# Nanobody variants against a ScbR family transcription factor

The target is a ScbR family autoregulator-binding transcription factor from Actinomycetes. The binder, a nanobody (VHH), covers a largely helical surface. One part runs through Leu13, Glu16, Ala20, Asp23, Ala24 and Asp25, with Leu38 and Ser39 alongside. Another holds Asp98, Asp99, Asp100, Val101 and Arg104, and Ser172 adds a further contact. The surface therefore mixes small nonpolar patches with many acidic groups.

No laboratory data stand behind this page: structures and binding effects alike are computational predictions.

Target sequence: MPRQERAERTRQLLVEAAAASFDADGYTMTGLGDVTRLSGMSKGALYFHFGSKEQLAEAVLAGSRDGLRESIREARGSGGSTIQYLIDLCHGLARRVDDDVVFRAGLRLTGDPGLDASICPSPQTSWVLMVRLLLKRAADRREVRTDAPVEVTATLLAAAVTGVEVLARQDSQWLDREVITRLWRAVLPALVPPEELARLDASGSNLEPDPPFPAPDAMSPEPGTAGCSRLDATPA

Starting design: QVQLVESGGGLVQAGGSLRLSCAASGSLLSSAYAGWYRQAPGKQRELVAAIISPDNTNYADSVKGRFTLSRDNAKNTVYLQMNSLKPEDTAVYYCNVKSGGDYWGQGTQVTVSS

In the starting model, CDR1 lies along Asp98 to Val101, Arg104 and Ser172, while its Tyr33 reaches Ala20 and Leu38. CDR2 meets Leu13, Glu16, Leu38 and Ser39. CDR3 sits near Asp23, Ala24 and Asp25, where the binder's Lys98 forms a salt bridge with Asp25. Each variant below changes the working design, meaning the best one so far.

## 1. D55N in CDR2

This variant replaces Asp55 with asparagine. The calculation favors the substitution, and it enters the working design. Neither Asp55 nor Asn55 makes a steady contact with the target, so the contacts do not explain the gain. Ile52 now touches Glu16 and Lys98 touches Leu38, but both are small changes elsewhere. One possible reason is that losing a negative charge eases repulsion from the target's many acidic residues.

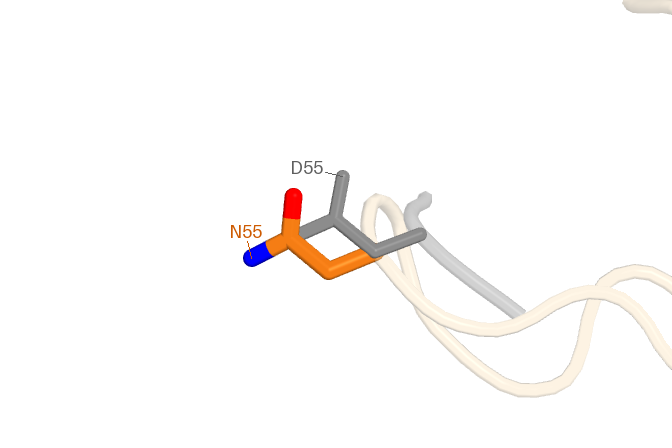
Close-up of D55N, with the old side chain gray, the new one orange and target residues blue; no target residue is close enough to be drawn. Each close-up shows one of several predicted models, with close polar atoms joined by dashes; some don't hold up in repeat predictions, and the text doesn't count them.

## 2. L29W in CDR1

Here Leu29 becomes tryptophan. The variant ranks better than the working design and replaces it. Leu29 rests against the target's Asp98, Arg104 and Ser172. Trp29 keeps all of these and also reaches Val97, Ala168 and Leu175. In exchange, the backbone hydrogen bond between the binder's Ser27 and the target's Ser172 disappears. The larger aromatic side chain probably pays for that loss by covering more of the surface, much of it nonpolar.

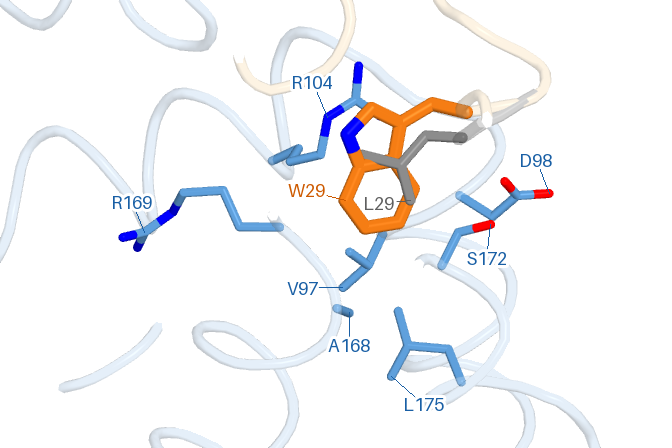
Close-up of L29W, with Val97, Asp98, Arg104, Ala168, Arg169, Ser172 and Leu175 of the target.

## 3. Y33K in CDR1

Tyr33 gives way to lysine. Computed binding goes down sharply, and the working design stays as it is. Tyr33 lies against the target's Ala20 and Leu38, and its side chain hydrogen-bonds to the backbone of Leu38. For Lys33 the prediction settles on no reliable placement, so its new contacts cannot be read. A likely reason for the drop is that a flexible, charged side chain is a poor replacement for an aromatic one beside alanine and leucine.

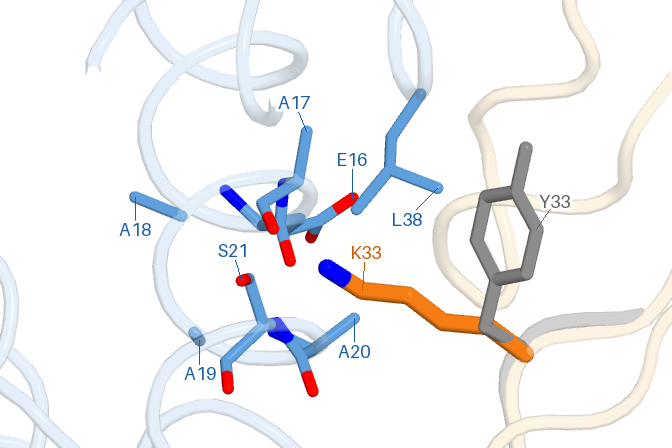
Close-up of Y33K, with the variant laid onto the earlier design's pose near Glu16, Ala20, Ser21 and Leu38 of the target.

## 4. K98L in CDR3

Lys98 is exchanged for leucine. The calculation strongly disfavors this variant, which is dropped. Lys98 touches the target's Ala24 and Leu38 and holds a salt bridge with Asp25. Leu98 keeps only the contact with Leu38. The whole pose also shifts: Trp29 loses Val97, Asp98 and Arg104, while Tyr33 picks up Asp23 and Ala24. Losing the positive charge opposite Asp25 is a plausible cause, though the shift makes its share hard to separate.

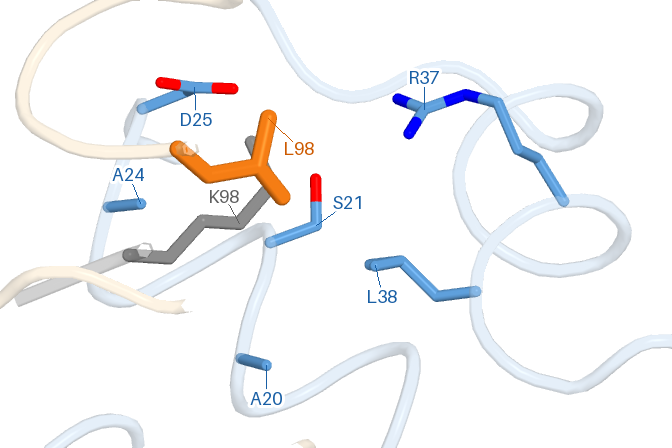
Close-up of K98L, with Ala20, Ser21, Ala24, Asp25, Arg37 and Leu38 of the target.

## 5. P54K in CDR2

This substitution puts lysine in place of Pro54. It ranks about level with the working design, which is kept. Pro54 makes only slight contact with the target's Asp99, whereas Lys54 forms salt bridges with Asp98 and Asp99. Yet the pose shifts here too, and Trp29 again gives up Val97, Asp98 and Arg104. The new charge pairing may simply be offset by the contacts lost at Trp29.

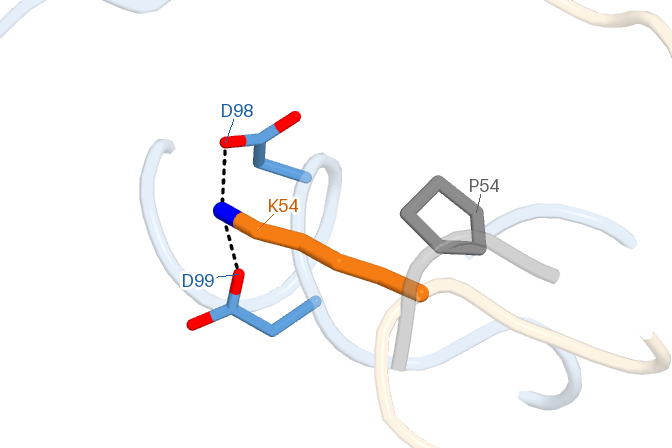
Close-up of P54K, with the old binder laid onto the new pose near Asp98 and Asp99 of the target.

## 6. N58V in CDR2

Asn58 is replaced by valine. The substitution is expected to enhance affinity, and the working design now carries it alongside D55N and L29W. The side chain of Asn58 hydrogen-bonds to the backbone of the target's Ser39. Val58 gives that up and rests against Leu13 instead, while Ile52 loses its own contact with Leu13. The gain fits a nonpolar side chain being better matched to leucine than a polar one.

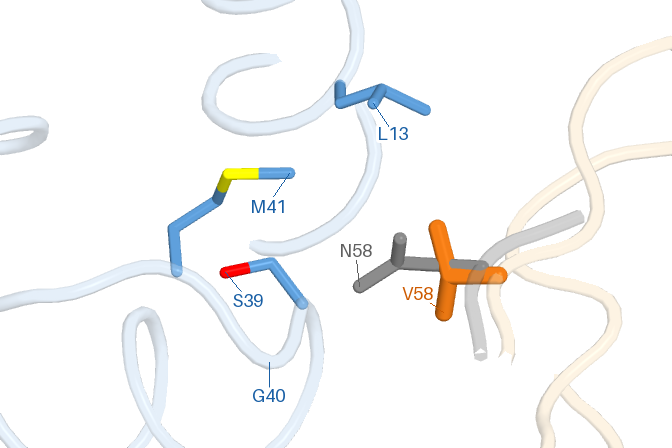
Close-up of N58V, with Leu13, Ser39, Gly40 and Met41 of the target.

## 7. N96L in CDR3

Asn96 becomes leucine. Predicted affinity is essentially unchanged, so the substitution is not carried forward. Asn96 only grazes the target's Leu38, and Leu96 does little more, grazing Arg37 and Leu38. Some contacts appear elsewhere: Trp29 with Arg169, Tyr37 with the backbone of Arg37, and Lys98 with Ser21. None of them shows up as a better rank. The side chain at this position probably sits too far out to matter much.

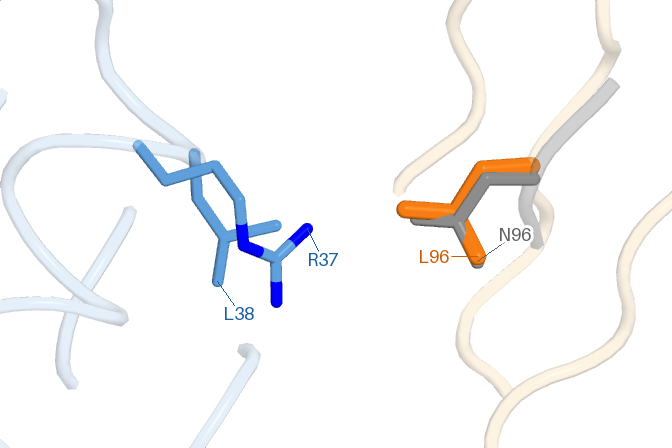
Close-up of N96L, with Arg37 and Leu38 of the target.

## 8. P54K in CDR2, on the current design

The lysine at position 54 returns, this time in a design that also has Val58. Once more the calculation sees no real difference, and Pro54 stays. The modelled contacts differ from the earlier attempt: Lys54 makes no salt bridge and only brushes Asp99, much as Pro54 does. With so little changed at the interface, a flat result is unsurprising. The earlier salt bridges therefore look like an unreliable feature of the model.

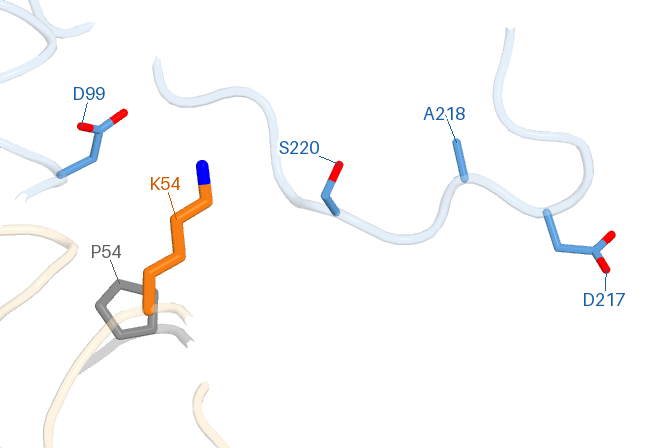
Close-up of P54K in the later design, with Asp99, Asp217, Ala218 and Ser220 of the target.

## 9. K98R in CDR3

Lys98 is changed to arginine. The variant ranks on a par with the working design and does not replace it. Arg98 keeps the salt bridge with the target's Asp25 and the contacts with Ala24 and Leu38, but loses the one with Ala20. Like lysine, it sits near Arg37, a positive charge it would rather avoid. The even result fits the fact that both side chains carry the same charge.

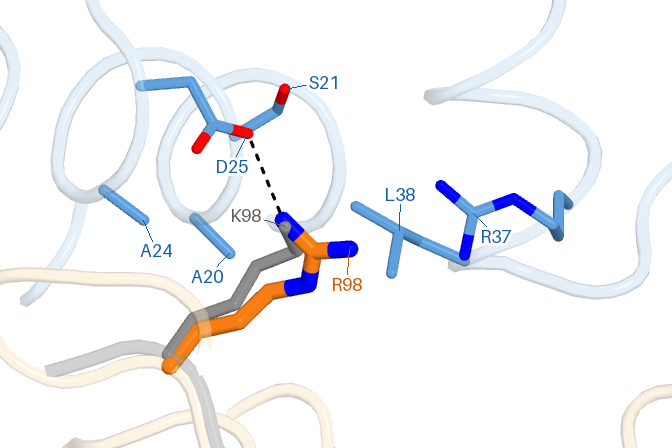
Close-up of K98R, with Ala20, Ser21, Ala24, Asp25, Arg37 and Leu38 of the target.

## 10. N55R in CDR2

Asn55 is replaced by arginine. Computed binding neither rises nor falls noticeably, and Asn55 remains. Neither side chain holds a steady contact with the target. If removing the negative charge of Asp55 is what helped earlier, adding a positive one brings no clear further benefit.

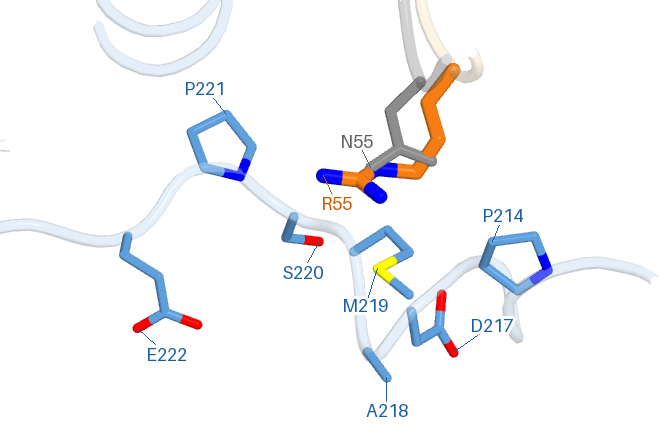
Close-up of N55R, with Pro214, Asp217, Ala218, Met219, Ser220, Pro221 and Glu222 of the target.

## 11. P54I in CDR2

Pro54 is swapped for isoleucine. The outcome is neutral, and the working design is unchanged. Ile54 rests more firmly against Asp99 than Pro54 does, but the side chain of Ser30 loses its hydrogen bond to the backbone of Asp98. A nonpolar side chain probably gains little from an acidic neighbor.

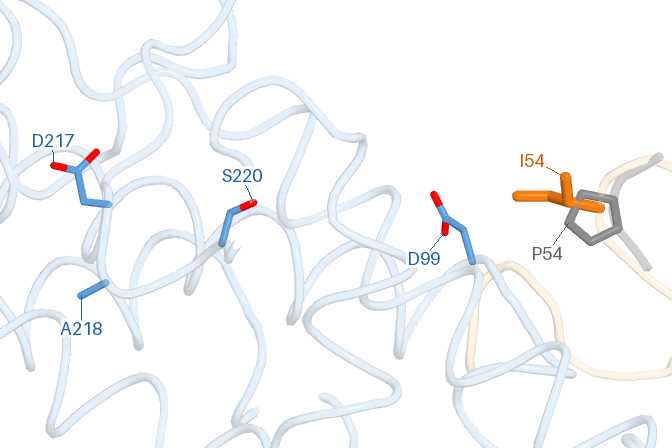
Close-up of P54I, with Asp99, Asp217, Ala218 and Ser220 of the target.

## 12. S53V in CDR2

Valine takes the place of Ser53. This variant ranks worse, so Ser53 is retained. Ser53 touches the target's Glu16 and hydrogen-bonds to it. Val53 still touches Glu16 but cannot form that bond, and a regained contact between Ile52 and Leu13 does not make up the difference. The likely reason is that Glu16, being charged, prefers a polar partner.

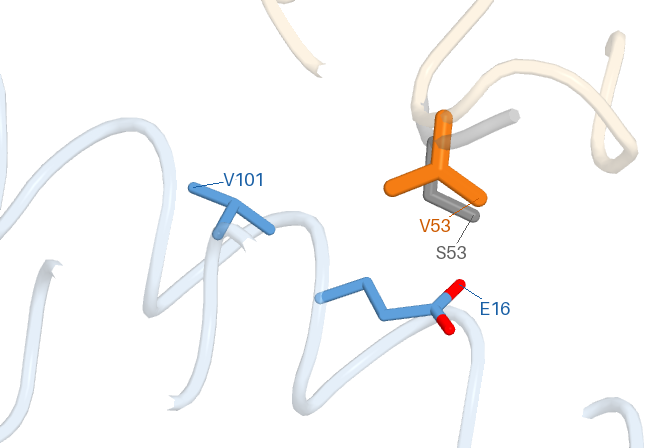
Close-up of S53V, with Glu16 and Val101 of the target.

## 13. Y33F in CDR1

Tyr33 becomes phenylalanine, which differs only by lacking the hydroxyl group. The substitution is expected to reduce affinity, and the tyrosine stays. Phe33 still lies against Ala20 and Leu38, but the hydrogen bond to the backbone of Leu38 is gone. Ser27 gains a contact with Gln173, without rescuing the rank. The missing hydrogen bond is the most direct explanation.

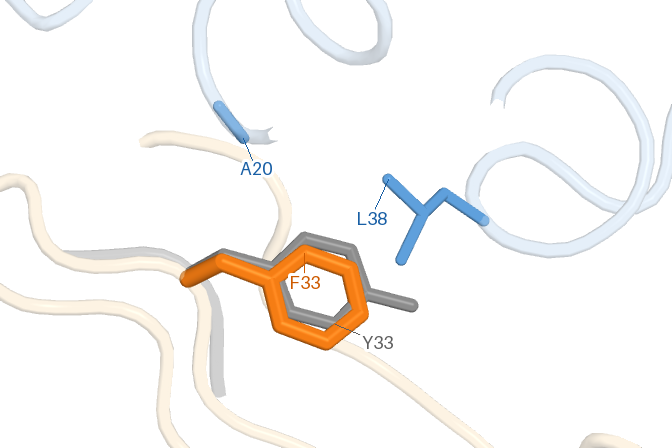
Close-up of Y33F, with Ala20 and Leu38 of the target.

## 14. G100N in CDR3

Gly100 is replaced by asparagine. The calculation places the variant level with the working design, and the glycine is kept. Gly100 lightly touches Asp23, Ala24 and Arg169 of the target. Asn100 instead places a side-chain hydrogen bond on the backbone of Gln170. The contacts do not show why this new bond brings no predicted gain.

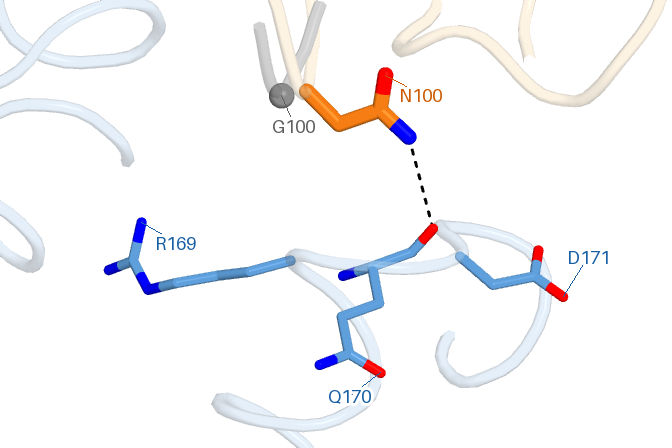
Close-up of G100N, with Arg169, Gln170 and Asp171 of the target.

## The final design

The best design overall is the start plus D55N/L29W/N58V, and it ranks far better than the start.

Final design: QVQLVESGGGLVQAGGSLRLSCAASGSLWSSAYAGWYRQAPGKQRELVAAIISPNNTVYADSVKGRFTLSRDNAKNTVYLQMNSLKPEDTAVYYCNVKSGGDYWGQGTQVTVSS

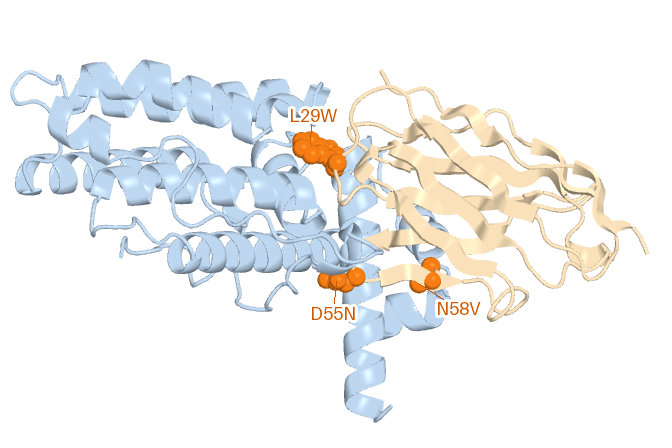
The whole final complex, with the target pale blue, the binder pale orange and the side chains that differ from the start as orange spheres.

## What this target wants from a binder

The predictions favor a large aromatic side chain at position 29, where tryptophan spreads across Val97, Asp98, Arg104, Ala168, Ser172 and Leu175. Position 33 calls for tyrosine in particular: its ring suits Ala20 and Leu38, and its hydroxyl group appears to matter, since phenylalanine ranks worse and lysine far worse.

Position 98 favors a positive charge facing Asp25. Lysine and arginine rank alike, while leucine fares far worse, though its shifted pose clouds the cause. Position 53 favors a small polar side chain that can hydrogen-bond to Glu16, and position 58 favors a nonpolar one against Leu13; each rests on a single substitution.

At position 55, asparagine ranks better than aspartate and arginine adds nothing clear, so avoiding a negative charge there seems sensible, if not explained by contacts. Positions 54, 96 and 100 tolerate the changes tried without a predicted benefit. The binder's Asp102 still sits near the target's Asp25, an unfavorable pairing of like charges that no variant here tests.

The broader lesson is that a new contact is not a gain in itself. What the predictions reward is chemistry matched to the target residue, without disturbing the contacts that already hold the pose.